Client: The target is the endoribonuclease YbeY from Actinomycetota. How does a helical minibinder cover a site where aromatic and aliphatic side chains lie right beside acidic ones?

The target sequence is MNVFLADEQSSPVDVSEIIPLAEHVMRMEQLPEESEVAIVLIDNAEMARYNELYMGKEGPTDVLSFPIEDGRPGEPPQRDPEGPPVNLGDIFIAPDVVRANAERSGTDFQGELALMVVHGMLHLLGWDHQGDADAERMEARERDLLAVVGRTRP

The starting binder is MSKKLREILRKYHHDVMSLIQEPVVDNELLFDIIEEFIKVGIEALKEEGKPEKDIQFLKDTLAALRASGKDEKLMRKLYLDAFVVVFMN

In silico complex, binder last:
Amino acid sequence: MNVFLADEQSSPVDVSEIIPLAEHVMRMEQLPEESEVAIVLIDNAEMARYNELYMGKEGPTDVLSFPIEDGRPGEPPQRDPEGPPVNLGDIFIAPDVVRANAERSGTDFQGELALMVVHGMLHLLGWDHQGDADAERMEARERDLLAVVGRTRP
Amino acid sequence: MSKKLREILRKYHHDVMSLIQEPVVDNELLFDIIEEFIKVGIEALKEEGKPEKDIQFLKDTLAALRASGKDEKLMRKLYLDAFVVVFMN
Repeated sequence: MNVFLADEQSSPVDVSEIIPLAEHVMRMEQLPEESEVAIVLIDNAEMARYNELYMGKEGPTDVLSFPIEDGRPGEPPQRDPEGPPVNLGDIFIAPDVVRANAERSGTDFQGELALMVVHGMLHLLGWDHQGDADAERMEARERDLLAVVGRTRP
Repeated sequence: MSKKLREILRKYHHDVMSLIQEPVVDNELLFDIIEEFIKVGIEALKEEGKPEKDIQFLKDTLAALRASGKDEKLMRKLYLDAFVVVFMN
């Protein structure tokens, strides 16, 4: 499993759990061993620009996902033997948005960051939460994945 | 986008992400790969019939890259801008 982590912002963030957590998600979702994902930390100004470009919304958000593969829950992308490794795509996270959300909710920043990684990766894999049943399945899977690092879903 | 263009863009994305993880970044190589990513991205957006504003955004990003002096911080920022526009949707 190949997890690329790029820190493009200036706030201090403990990133020590990100790569192991992302690798665990890829294994639990049964991706091929050489599969790739990128996780990019950006400041609020850059997130606001991308949130407007991608969603048409003003202001920053906590996470955006940019899938490269077409996947569905339980149907992981398969590597074409003649092609490059599977690449899920990119997850952009704004840690200062995540920190502000954790403060408002009275939750732990590192736990919220872990949730953003798991949440973003499930979106790259084609999970959604638009319907109530889909949201419940996605939340249940998030809890299972977070448990590997001794966390509950915040 | 076509399977061929998507695989080319995936390869360039892998190469960019691999390069920027190095302790010392080869800015000449990084420039070459980002330039190719944007050029192929413009072709992909035209093939998909994307709005002219998005194609123009990539053209402007390419011009900014060519004027960047190969400054690593600026090239990384321009790459993320191009990546988002290529893969949004």

Consultant: It has to bury the greasy groups while leaving the charged ones water or a polar partner. Here it uses mainly helices 1 and 4. All the structures and binding effects are computed, and would need experiments to confirm them.

Client: One candidate combines S to M at position 18 with F to Y at position 83. The binder's S18 grazes target F4, and its F83 rests on target F66, I68 and D90. Is predicted binding stronger or weaker?

Consultant: Much weaker. M18 packs against F4, while Y83 hydrogen-bonds to D90 and meets F92 but leaves F66 and I68. That lost packing may matter, though neither substitution is isolated.

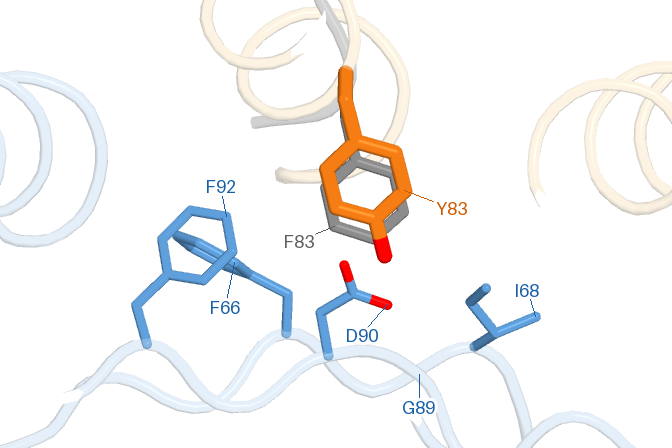
F to Y at position 83 near target F66, I68, D90 and F92, with the old side chain gray, the new orange and target residues blue. Here and below, any dashes link polar atoms that lie close in one sampled model; the text goes by what most predictions agree on, which may be fewer bonds.

Client: Take R to H at position 6 with D to R at position 81. Binder R6 brushes target I68, and D81 pairs with target R49 and hydrogen-bonds to Y50, near E46. Does this bind more tightly than the current lead, still the starting design?

Consultant: No, far less tightly in the prediction. H6 has no lasting contact. R81 pairs with E46 but faces R49's positive charge and loses Y50, plausibly a poor trade, although position 6 could contribute.

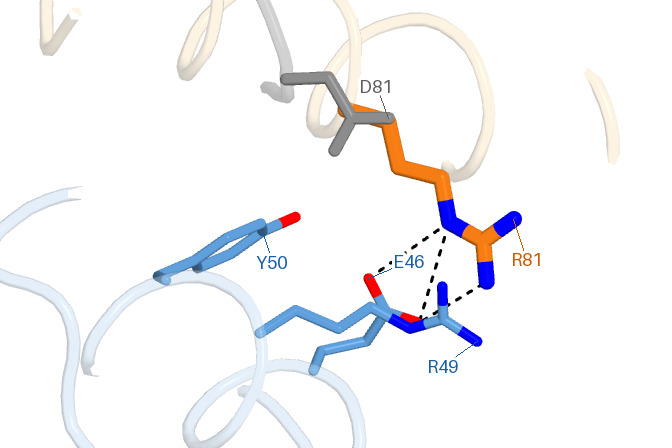
D to R at position 81, with target E46, R49 and Y50.

Client: Binder N89, in a loop, only skims target Y54. Does N to Q at position 89 improve binding, or is it a liability?

Consultant: It's predicted to be neutral. The longer amide also just skims Y54, so little changes.

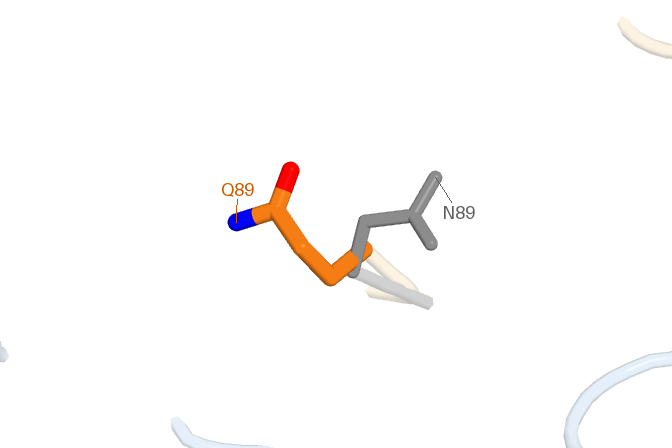
N to Q at position 89, with no target residue close enough to draw.

Client: Binder K53, on helix 3, has no steady target contact. How does K to D at position 53 stack up against the current lead?

Consultant: Roughly level in computed binding. D53 also stays clear of the target, probably why the charge reversal is tolerated.

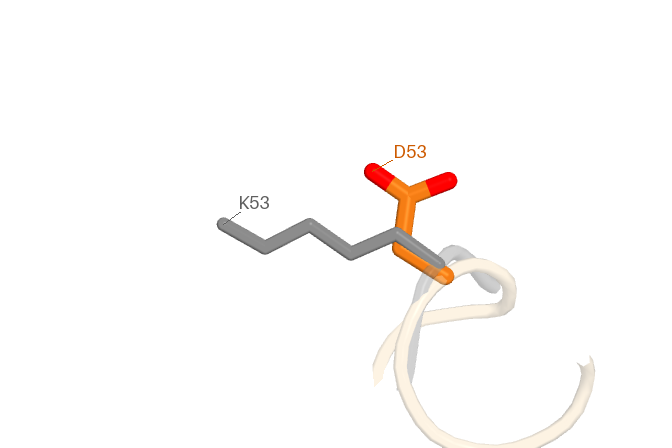
K to D at position 53, with no target residue near enough to show.

Client: Binder R76 forms a salt bridge with target E8. Does R to Q at position 76 give a tighter or looser binder?

Consultant: Far looser, by prediction. Neutral Q76 scarcely reaches E8, and binder L80 loses target V40. The salt bridge may help seat helix 4.

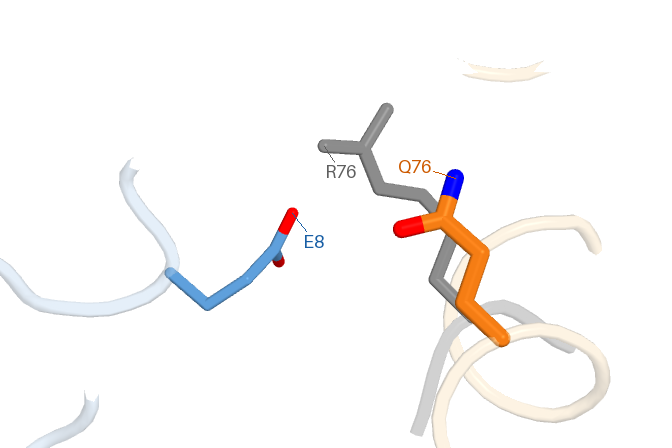
R to Q at position 76, with target E8.

Client: Binder M17 lies against target F4. With M to R at position 17, is binding stronger or weaker?

Consultant: Much weaker, as modelled. R17 touches F4 and A38 and pairs with D90, but binder Q21 loses its hydrogen bond to the target's L5 backbone. Fitting the long, charged side chain may disturb its neighbours.

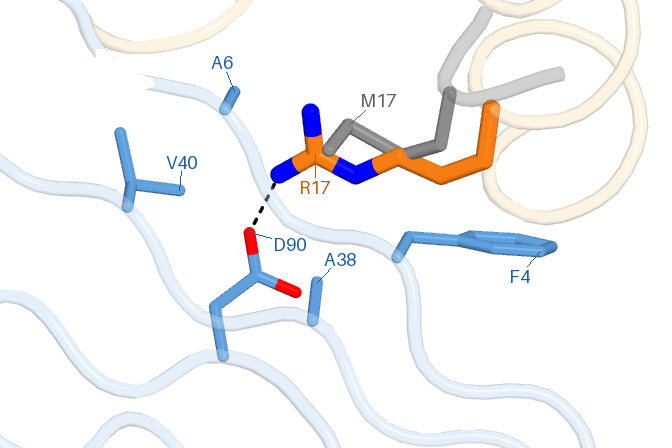
M to R at position 17, with target F4, A38 and D90.

Client: Binder H14 packs against target E36 and hydrogen-bonds to it. Does H to R at position 14 bind more tightly?

Consultant: No, the prediction is less tightly. R14 gains a salt bridge with E36 and reaches target F4 and P85, but binder F83 loses target I68. The extra bulk may shift the binder.

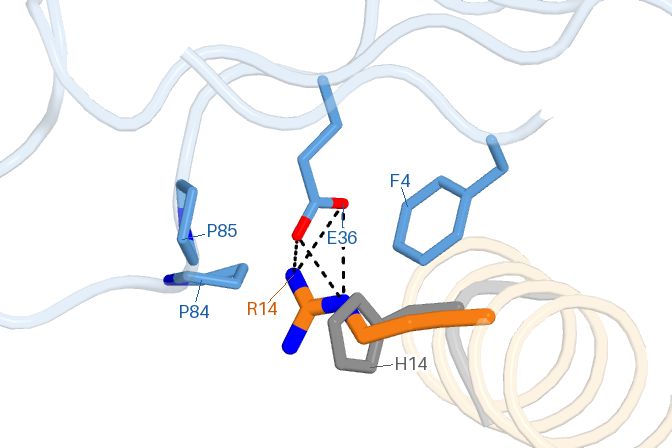
H to R at position 14, with target F4, E36 and P85.

Client: Binder Q21 hydrogen-bonds to the backbone of target L5. Is Q to R at position 21 an improvement or a liability?

Consultant: A predicted liability. R21 leans on target F4 and gives up that bond. An amide seems better matched to the strand's backbone.

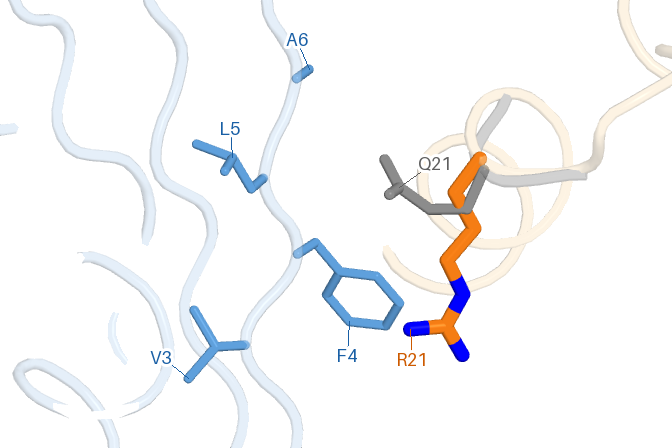
Q to R at position 21, with target F4 and L5.

Client: Returning to binder M17, against target F4, how does M to I at position 17 stack up?

Consultant: Far behind in predicted binding. I17 still touches F4, but Q21 again loses the L5 backbone, and binder R10 loses its backbone bonds to target P84 and P85. A side chain branched so near the helix may fit awkwardly.

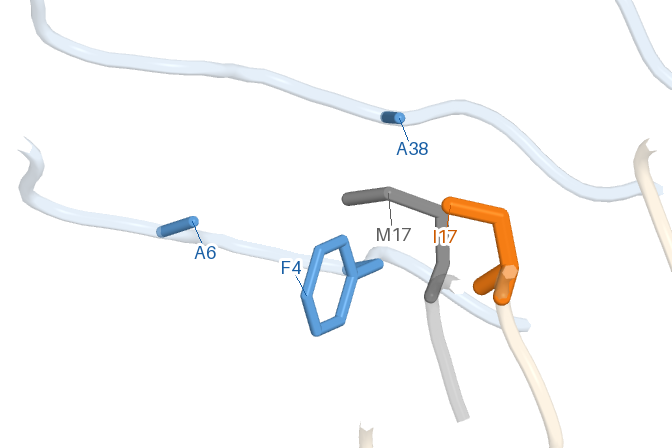
M to I at position 17, with target F4, A6 and A38.

Client: And M to S at position 17, at that same F4 contact: tighter or looser?

Consultant: Neither; predicted affinity about matches the current lead. S17 makes no steady contact, while binder R6 and L9 settle onto target I68. Leaving this space open apparently costs less than filling it badly.

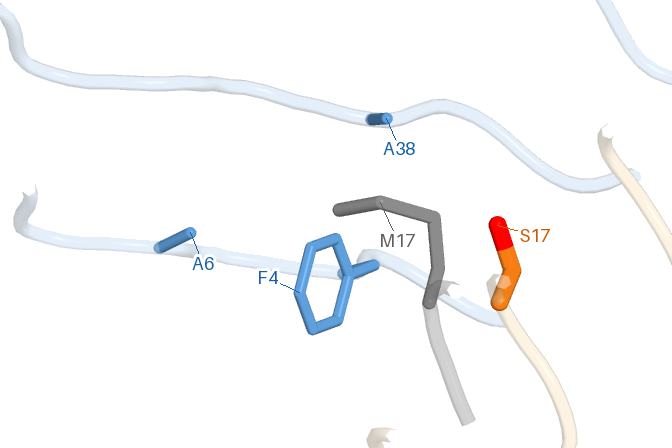
M to S at position 17, with target F4, A6 and A38.

Client: H to Y at position 14 replaces the binder histidine bonded to target E36. Stronger or weaker?

Consultant: Much weaker in the model. Y14 packs against F4 and E36 without the hydrogen bond, and F83 loses I68, as it does with arginine here. Both results suggest limited room for larger side chains.

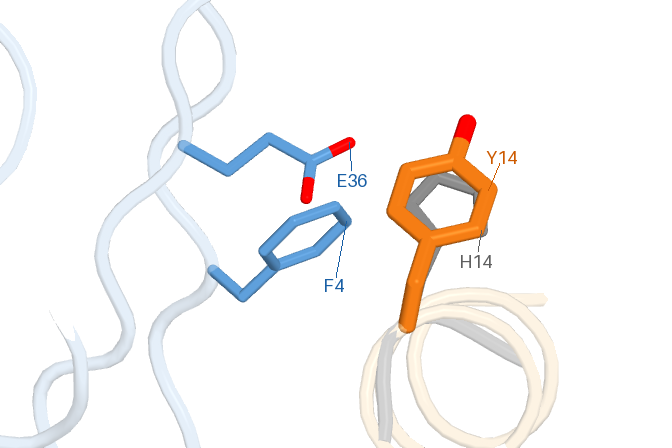
H to Y at position 14, with target F4 and E36.

Client: Binder V84 nestles among target Y50, F66 and F92. Does V to I at position 84 bind more tightly?

Consultant: No, it's expected to bind far less tightly. I84 keeps those partners and adds Y54, but binder R10 loses its salt bridge to target E69. The extra carbon may overfill the aromatic pocket and displace the binder.

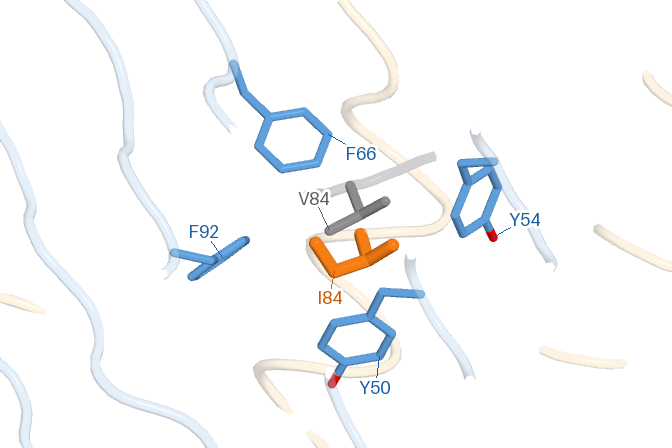
V to I at position 84, with target Y50, Y54, F66 and F92.

Client: Binder K3 pairs with target D80. Does K to E at position 3 help or hurt?

Consultant: Neither, in the prediction. E3 has no steady contact, so that peripheral salt bridge appears dispensable.

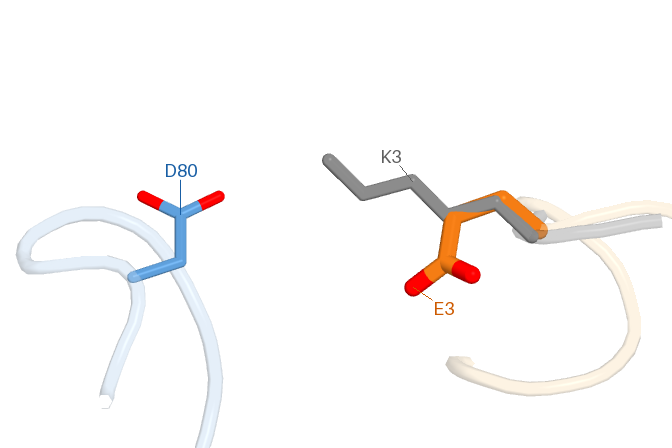
K to E at position 3, with target D80.

Client: Consider H to Q at position 14 with R to V at position 76, replacing the binder's partners for target E36 and E8. How does this candidate stack up?

Consultant: Far behind, as computed. Q14 preserves the E36 contacts, while V76 touches E8 without a salt bridge. Given the earlier glutamine result at 76, I suspect the missing charge, but Q14 isn't assessed alone.

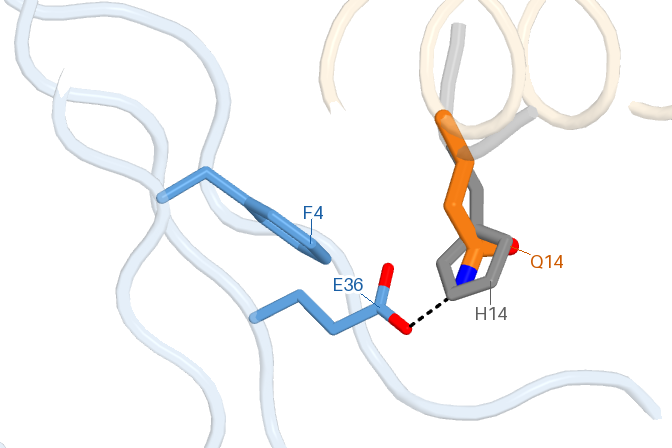
H to Q at position 14, with target F4 and E36.

Client: Another candidate pairs K to E at position 46 with F to N at position 87. Binder K46 has no steady contact, and F87 rests on target I68. Tighter or looser?

Consultant: Predicted tighter, so it becomes the current lead, with both substitutions. Binder E46 stays off the target. Binder N87 hydrogen-bonds to target Y54 and the P67 backbone and packs against F66, while binder R6 and L9 cover I68. Satisfying those polar groups could explain the gain, but the substitutions aren't separated.

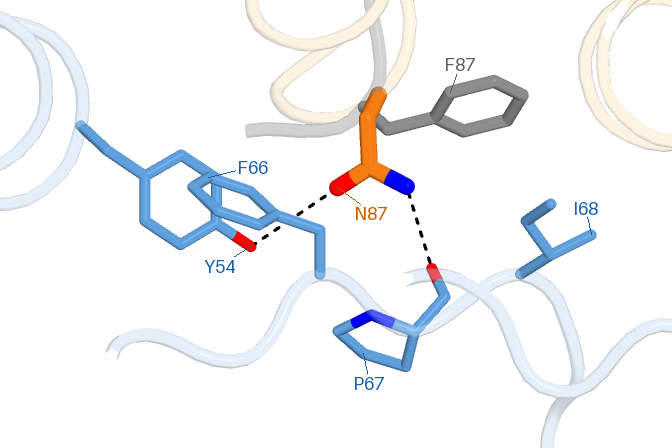
F to N at position 87, with target Y54, F66, P67 and I68.

Client: In this lead, binder M17 touches target F4 and A38. Is binding stronger or weaker with M to H at position 17?

Consultant: Stronger by prediction, and it's carried forward. H17 keeps both contacts, and binder H13 now touches target I68 and hydrogen-bonds to target N87. The compact, flat ring may fit where arginine and isoleucine struggle, though they are judged in the starting design.

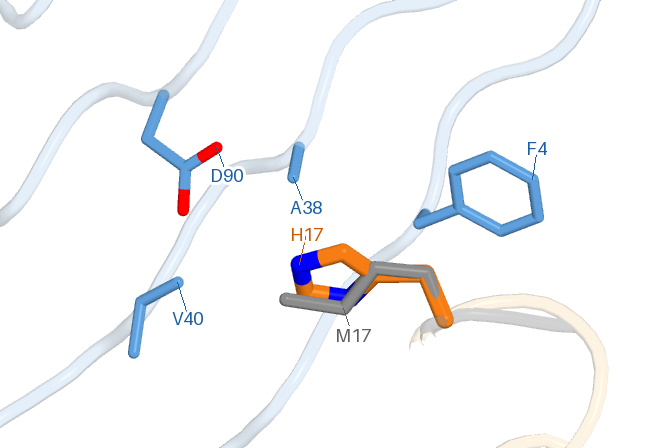
M to H at position 17, with target F4, A38 and D90.

Client: Binder R10 pairs with target E69 and lies against P84. Does R to H at position 10 bind more tightly than the current lead?

Consultant: No, about as tightly in the model, so R10 stays. H10 touches target P84 and N87 and hydrogen-bonds to the P85 backbone, perhaps offsetting the lost salt bridge.

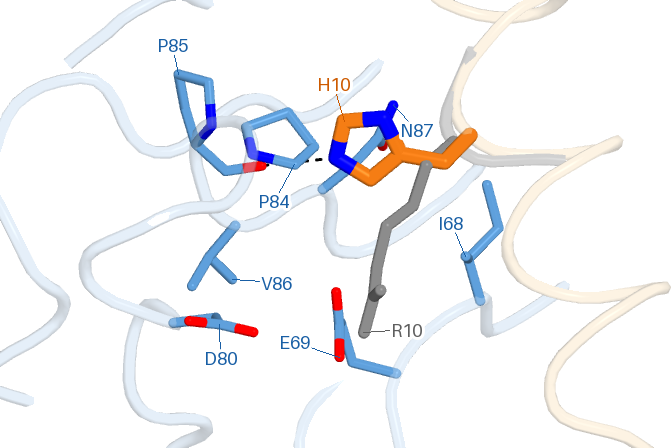
R to H at position 10, with target E69, P84, P85 and N87.

Client: Binder H13 touches target A38 and I68 and hydrogen-bonds to target N87 and D90. Is D a gain or a liability there, in the substitution H to D at position 13?

Consultant: It improves predicted binding and joins the lead. D13 keeps I68 and target N87 but sits near D90's like charge, which alone would suggest a penalty. Binder H17 now hydrogen-bonds to D90, and that may compensate.

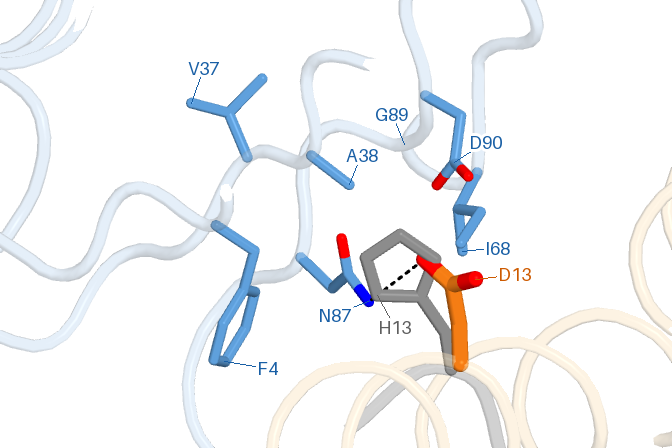
H to D at position 13, with target A38, I68, N87 and D90.

Client: Which design is best overall?

Consultant: That one, predicted to bind far better than the start. It carries H to D at position 13, M to H at position 17, K to E at position 46 and F to N at position 87.

Its sequence is MSKKLREILRKYDHDVHSLIQEPVVDNELLFDIIEEFIKVGIEALEEEGKPEKDIQFLKDTLAALRASGKDEKLMRKLYLDAFVVVNMN

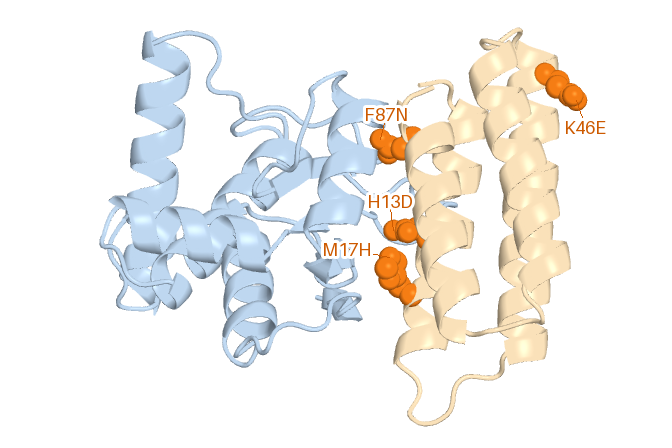
The final complex, with the target pale blue, the binder pale orange and side chains that differ from the start as orange spheres.

Client: What does this target want from a binder?

Consultant: On binder helix 4, the predictions favor valine at 84 in the aromatic pocket and arginine at 76 for target E8. With less certainty, since they come from paired substitutions, they favor aspartate at 81 for target R49 and Y50, phenylalanine at 83 for F66 and I68, and a small amide at 87 for Y54 and the P67 backbone.

On helix 1, they favor histidine at 14 for target E36, glutamine at 21 for the L5 backbone, and histidine at 17 alongside aspartate at 13 around target D90 and N87. Binder positions 3, 10, 53 and 89 tolerate the substitutions tried.

They argue against extra bulk at 14 or 84, arginine or isoleucine at 17, and removing the charge at 76. A new salt bridge or added packing is no assurance of better predicted binding when established contacts are lost with it.